Biochemist: A helical methionine lies amid the binding site on our target, a bacterial DUF5655 domain-containing protein.

The target reads: MSFQAYLDTVKKQTGMDPADFRAAAEAKGLLADGVKTGEIVAWLAADYELGRGHAMAIVATLKPTRAADKSDDPVAAHFTGAKSHWRATFDRLVSSAGEFGPVALAPTNSYIGLTKGRAKFAIVAVTADRLDVGIKLKGAEPTHRIEAAGSWNSMVTHRVRITDPAQLDDELLDWLRRAYEAV

The starting minibinder, 73 residues long, reads: SLLKKQLKEIKEMLNALYFIADVIEDTISDYNNETSKKKKKELKQAIKAFMNDYAFFYGEEMALIKEFLKDLQ

Predicted complex (target, then binder):
Amino acid sequence: MSFQAYLDTVKKQTGMDPADFRAAAEAKGLLADGVKTGEIVAWLAADYELGRGHAMAIVATLKPTRAADKSDDPVAAHFTGAKSHWRATFDRLVSSAGEFGPVALAPTNSYIGLTKGRAKFAIVAVTADRLDVGIKLKGAEPTHRIEAAGSWNSMVTHRVRITDPAQLDDELLDWLRRAYEAV
Amino acid sequence: SLLKKQLKEIKEMLNALYFIADVIEDTISDYNNETSKKKKKELKQAIKAFMNDYAFFYGEEMALIKEFLKDLQ
């Protein structure tokens, strides 16, 4: 039996689809932070007489799934949980790089590549505490701040570790522009 | 196509399995942090119930995979 078949059976038995259950759950405060899944399951069993499998199918539709978020936007997967505060800085970096010319995003599991056509000129890797920018600019002299990448990532020549959004400044953007123009 | 439709159903069930696994993880965290003997027992029963839910949907996923392979022949 498919997942949709469980939802269809619930619709037939109750007259309600997932949107209707969402509205009912919201009215009861069951979508608030800290509400446990078992409480929602108990509510569905009590008020709608749903069996365990059907109740779990409905609960799975009531909250945004991590898998649905992942499949819809692979870039967003890099900014979940403790990393979420870096999203605004990443968006500003991409917007600024877009002023150099067309930029495409090439997310992997470990980092987000920035490309001009098919040529990678930079990468972004995010942790809770850092947004690391890899720059592909052969022959440019490293600085204390804009260090040689070493073994960190073979696709780039330099790494900049930023811990504060303000460190995405004109110097870093100039290095990104030079890398963009070199590819 | 029929194969793409069946794969979509398999992926939707995989999403449900992922969700249940997240619920189990959260419930295990609650269990590990709980100090009340009564509440800890209740959380242990909830973990068991959610794992049984996972096993049930896992059986449905396997049935969808078997049907995919049957129709591939």

How do they meet?

Structural biologist: Both binder helices cover that methionine, target Met56, using Ile20, Phe50, Asp53 and Phe57. Every structure and binding effect here is computed, not measured.

Biochemist: Take binder changes first: glutamate in place of Asp30, Ala49 and Leu69, and lysine in place of Gln45.

Structural biologist: Asp30 forms a salt bridge with target Lys36, Ala49 grazes target Arg52, and the others lack steady partners. The candidate is predicted to be harmless but no better, so the start remains our baseline. Glu30 keeps the bridge, as its conserved charge suggests, and binder Glu25 gains one with target Arg66.

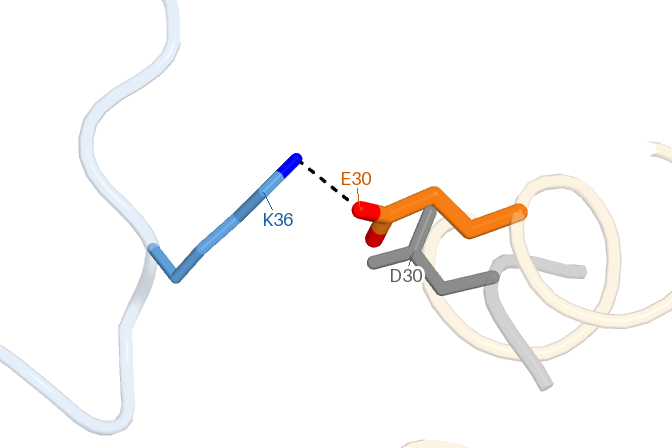
Glutamate in place of Asp30 beside target Lys36, with the old side chain gray, the new orange and the target blue. Here and below, any dashes link polar atoms that lie close in one sampled model; only those that persist from model to model count as bonds in the text.

Biochemist: What about leucine in place of Glu9, valine in place of Phe57 and isoleucine in place of Glu60?

Structural biologist: Glu9 touches target Ser2, Phe57 covers target Tyr6, Gly53 and Met56, and Glu60 hydrogen-bonds to target Met1's backbone. This is predicted to be harmful, with no reliable pose. Losing the ring or the hydrogen bond could be responsible.

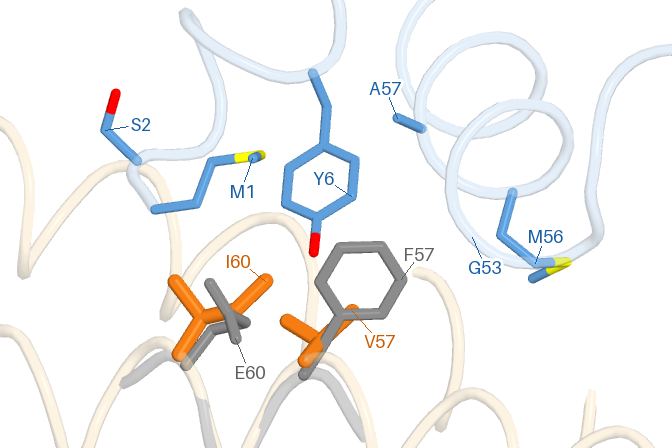
Valine in place of Phe57 and isoleucine in place of Glu60, near target Met1, Tyr6 and Met56.

Biochemist: Valine in place of Tyr18, tyrosine in place of Phe19 and isoleucine in place of Phe56?

Structural biologist: On the target, Tyr18 meets Arg66, Phe19 meets Val59 and Ala60, and Phe56 meets Tyr6. The set is predicted to be harmful. Placement becomes uncertain, perhaps through disturbed aromatic packing.

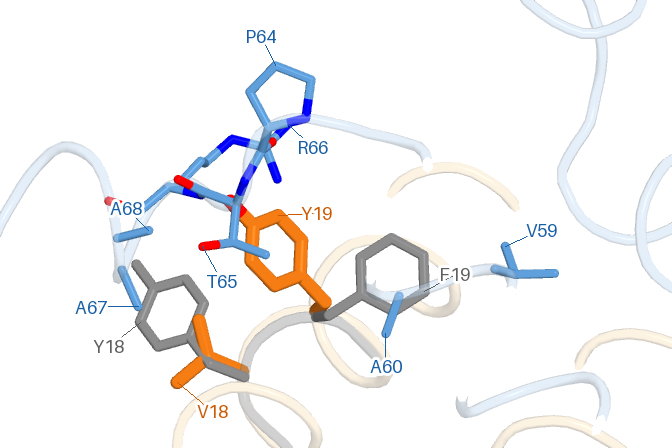
Tyrosine in place of Phe19 and valine in place of Tyr18, near target Val59, Ala60 and Arg66.

Biochemist: Lysine in place of Glu42, isoleucine in place of Leu43 and valine in place of Ile47?

Structural biologist: None steadily touches the target, yet the changes are predicted to be harmful and leave no dependable pose. The contacts don't explain it.

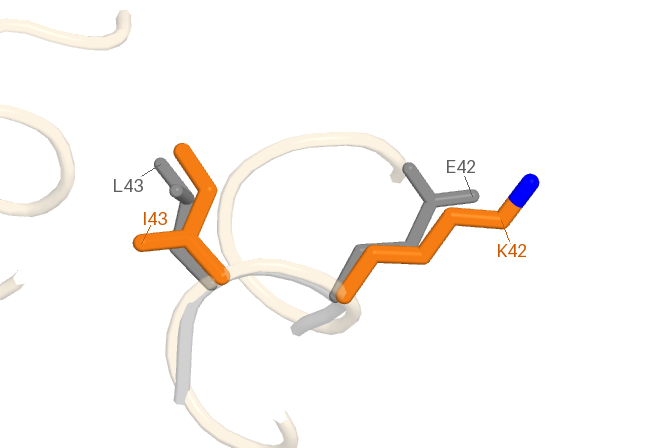
Lysine in place of Glu42 and isoleucine in place of Leu43, with no target residue nearby.

Biochemist: Aspartate in place of Ala49, tyrosine in place of Phe50 and valine in place of Phe57?

Structural biologist: Ala49 brushes target Arg52, Phe50 rests on target Thr37 and Met56, and Phe57 spans target Tyr6, Gly53 and Met56. The combination is predicted to be harmful, its docking unresolved. Both candidates with Val57 suffer, suggesting the ring matters, though neither isolates it.

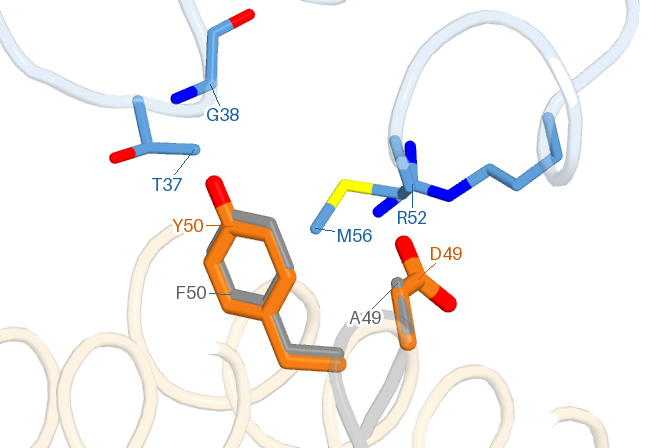
Tyrosine in place of Phe50 and aspartate in place of Ala49, near target Thr37, Arg52 and Met56.

Biochemist: Consider tyrosine in place of Ala16 and Phe56, asparagine in place of Asp30, and lysine in place of Phe50.

Structural biologist: Their target partners are, respectively, Phe3, Tyr6, Lys36, and Thr37 with Met56. The effect is predicted to be harmful, and no trustworthy pose emerges. Plausibly, asparagine forfeits the salt bridge and lysine brings charge onto a nonpolar patch.

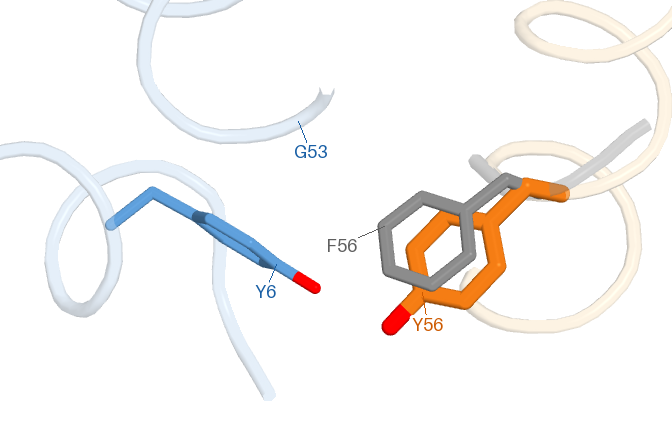
Tyrosine in place of Phe56, near target Tyr6 and Gly53.

Biochemist: Phenylalanine in place of Ala16, with glutamate in place of Lys39 and Ala49?

Structural biologist: Ala16 touches target Phe3, Ala49 skims target Arg52, and Lys39 has no steady partner. This is predicted to be helpful and becomes the baseline. Phe16 reaches target Phe3, Met56, Ala57 and Ala60, while Glu49 forms a salt bridge with Arg52. The binder shifts, parting its Asp53 from target Met56 and its Phe56 from target Tyr6. Fuller hydrophobic packing and charge pairing may both contribute.

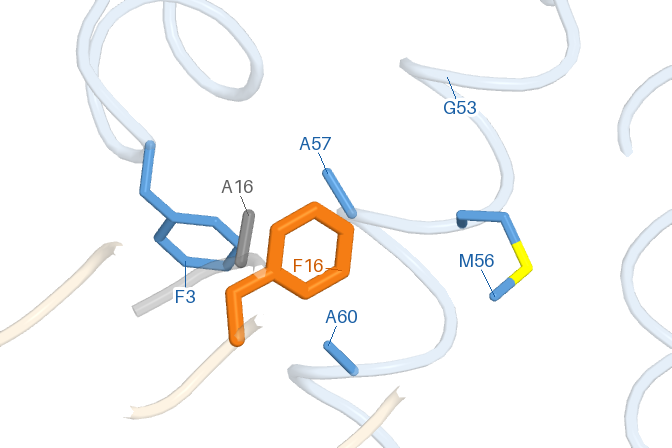
Phenylalanine in place of Ala16, among target Phe3, Met56, Ala57 and Ala60.

Biochemist: Methionine in place of Glu12, glutamate in place of Asp22 and glutamine in place of Leu64?

Structural biologist: Glu12 grazes target Phe3 and Gln4, Asp22 pairs with target Arg66, and Leu64 touches target Ser2. These are predicted to be harmless, and the baseline stands. Met12 lies against Phe3, Gln64 keeps Ser2, and Glu22 meets target Thr65 and hydrogen-bonds to Arg66's backbone. Binder Phe19 also reaches Thr65, and binder Asp26 bridges to Arg66, so the rearrangement may simply break even.

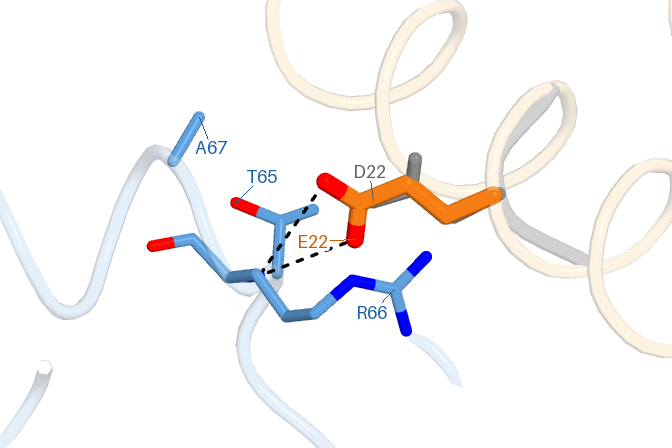
Glutamate in place of Asp22, beside target Thr65 and Arg66.

Biochemist: Leucine in place of Met13, glycine in place of Glu49 and asparagine in place of Phe57?

Structural biologist: Met13 contacts target Ser2 and Phe3, Glu49 pairs with target Arg52, and Phe57 covers target Tyr6 and Gly53. The trio is predicted to be very harmful, without a credible pose. Likely costs include the lost bridge, the lost ring and glycine's tendency to loosen helices.

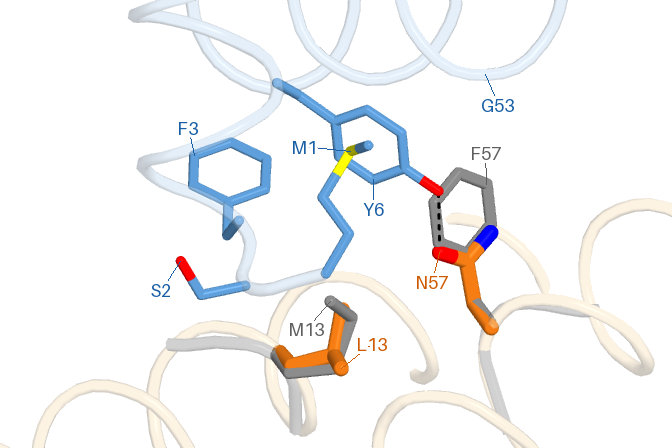
Leucine in place of Met13 and asparagine in place of Phe57, near target Phe3, Tyr6 and Gly53.

Biochemist: Asparagine in place of Glu9, tyrosine in place of Phe19 and lysine in place of Glu60?

Structural biologist: Glu9 meets target Ser2, Phe19 lies on target Val59, Ala60 and Lys63, and Glu60 bonds to target Met1's backbone. This is predicted to be harmful. In a shifted pose, Asn9 and Tyr19 keep those partners, but Lys60 only brushes target Met1 and Tyr6. The missing hydrogen bond is a plausible cause.

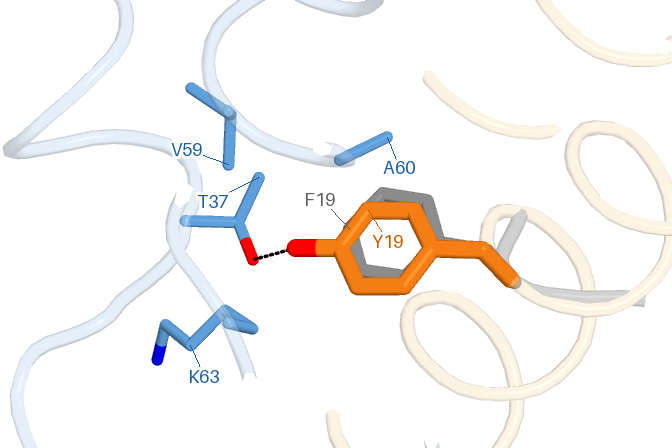
Tyrosine in place of Phe19, beside target Val59, Ala60 and Lys63.

Biochemist: How about glutamate in place of Asp30 and Thr35, valine in place of Ala55, and isoleucine in place of Leu69?

Structural biologist: Only Asp30 has a steady partner, target Lys36. The candidate is predicted to be helpful and is carried forward. The longer Glu30 adds packing against Lys36 to the bridge, but it does so in the first candidate without overall gain, so the credit is uncertain.

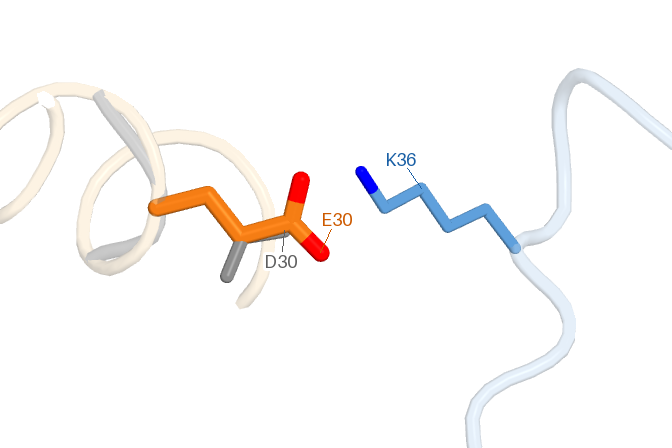
Glutamate in place of Asp30, next to target Lys36.

Biochemist: Lysine in place of Glu9, isoleucine in place of Phe19 and tyrosine in place of Ile20?

Structural biologist: Glu9 touches target Ser2, Phe19 covers target Val59, Ala60 and Lys63, and Ile20 just reaches target Met56. Together they are predicted to be severely harmful, leaving placement unclear. Tyrosine may crowd Met56, while isoleucine may lack the ring's reach.

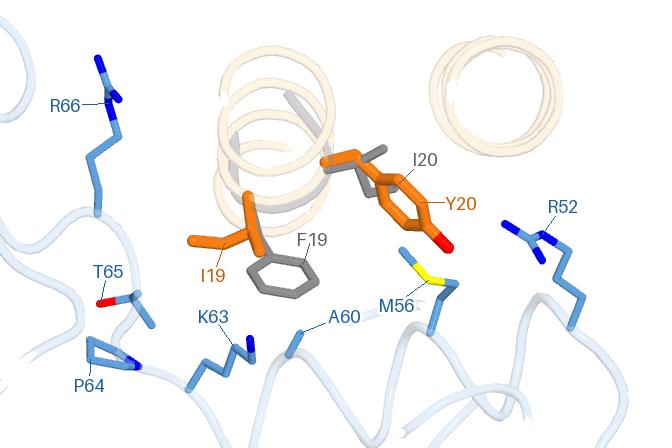
Isoleucine in place of Phe19 and tyrosine in place of Ile20, near target Met56, Ala60 and Lys63.

Biochemist: Glutamate in place of Lys4, Lys11 and Met51?

Structural biologist: None has a lasting target contact. The set is predicted to be very helpful and becomes the baseline. The new glutamates also lack partners, though the pose shifts and binder Glu12 settles against target Phe3. Contacts explain little here; extra negative charge may suit a site bearing lysines and arginines.

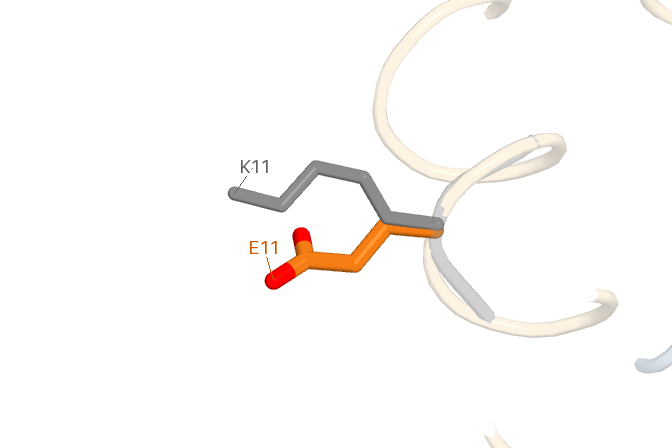
Glutamate in place of Lys11, with no target residue close by.

Biochemist: Isoleucine in place of Phe16, aspartate in place of Asn32 and asparagine in place of Glu60?

Structural biologist: Phe16 nestles among target Phe3, Met56, Ala57 and Ala60, Glu60 hydrogen-bonds to target Met1 and Tyr6, and Asn32 lacks a steady partner. This is predicted to be strongly harmful, with no convincing pose. Shorter side chains at 16 and 60 probably cannot span those gaps.

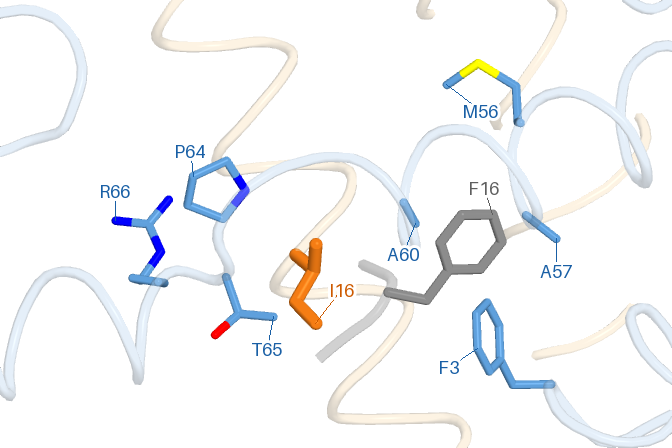
Isoleucine in place of Phe16, near target Phe3, Met56, Ala57 and Ala60.

Biochemist: Tryptophan in place of Met13, glutamine in place of Val23, and leucine in place of Glu25 and Asp26?

Structural biologist: Met13 touches target Ser2 and Phe3, Val23 touches target Thr37, and neither acid has a steady partner. The changes are predicted to be harmful. Trp13 adds packing with target Met1 and Tyr6 and bonds to Met1's backbone, while Gln23 hydrogen-bonds to Thr37. However, the pose shifts and binder Glu60 loses Met1 and Tyr6. Tryptophan may displace it, and removing negative charge may also cost.

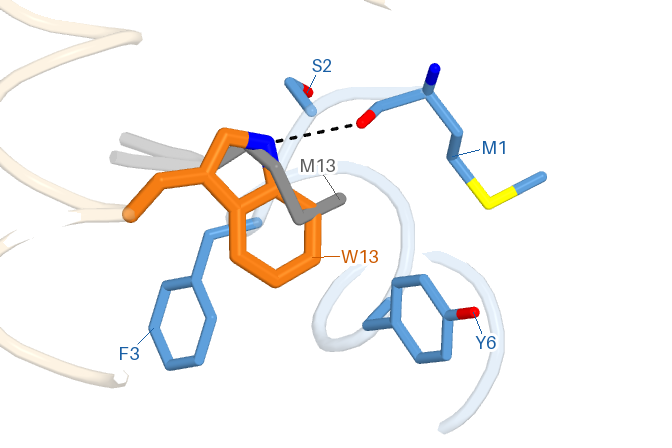
Tryptophan in place of Met13, beside target Met1, Ser2, Phe3 and Tyr6.

Biochemist: Phenylalanine in place of Met13, valine in place of Phe19, tryptophan in place of Asn33 and aspartate in place of Glu49?

Structural biologist: Met13 meets target Ser2 and Phe3, Phe19 covers target Val59, Ala60 and Lys63, Glu49 pairs with target Arg52, and Asn33 makes no steady contact. This is predicted to be very harmful, and the pose is uncertain. Valine and aspartate may fall short of their partners.

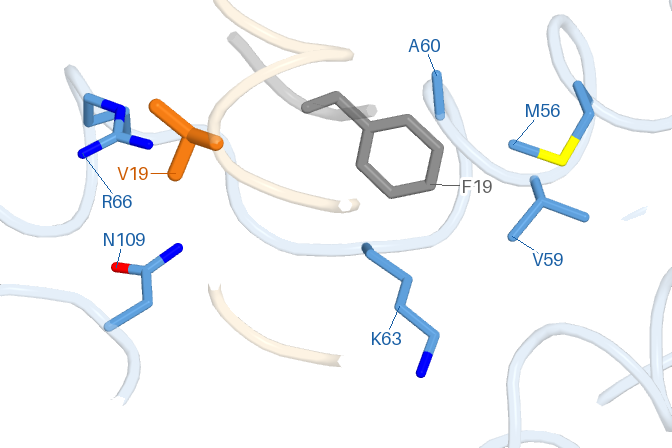
Valine in place of Phe19, near target Val59, Ala60 and Lys63.

Biochemist: Which design is best overall?

Structural biologist: The one carrying Phe16, Val55, Ile69 and new glutamates at 4, 11, 30, 35, 39, 49 and 51. Its modelled interface is confident, and its predicted binding is far better than the start's.

It reads: SLLEKQLKEIEEMLNFLYFIADVIEDTISEYNNEESKKEKKELKQAIKEFENDYVFFYGEEMALIKEFIKDLQ

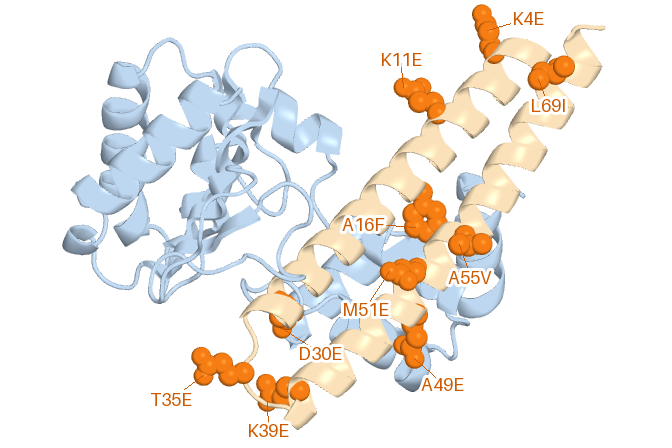
The final complex, with the target pale blue, the binder pale orange and changed side chains as orange spheres.

Biochemist: So what does this target want?

Structural biologist: The predictions favor binder phenylalanines at 16, 19, 50 and 57 over the patch around target Met56, flanked by Met13 and Val23. They favor binder acids around it: Glu30 for target Lys36, Glu49 and Asp53 for target Arg52, and Glu60 for target Met1 and Tyr6, plus a more negative surface. They disfavor shrinking those rings, making them polar or displacing Glu60. Because the changes come in groups, each position's preference remains an inference.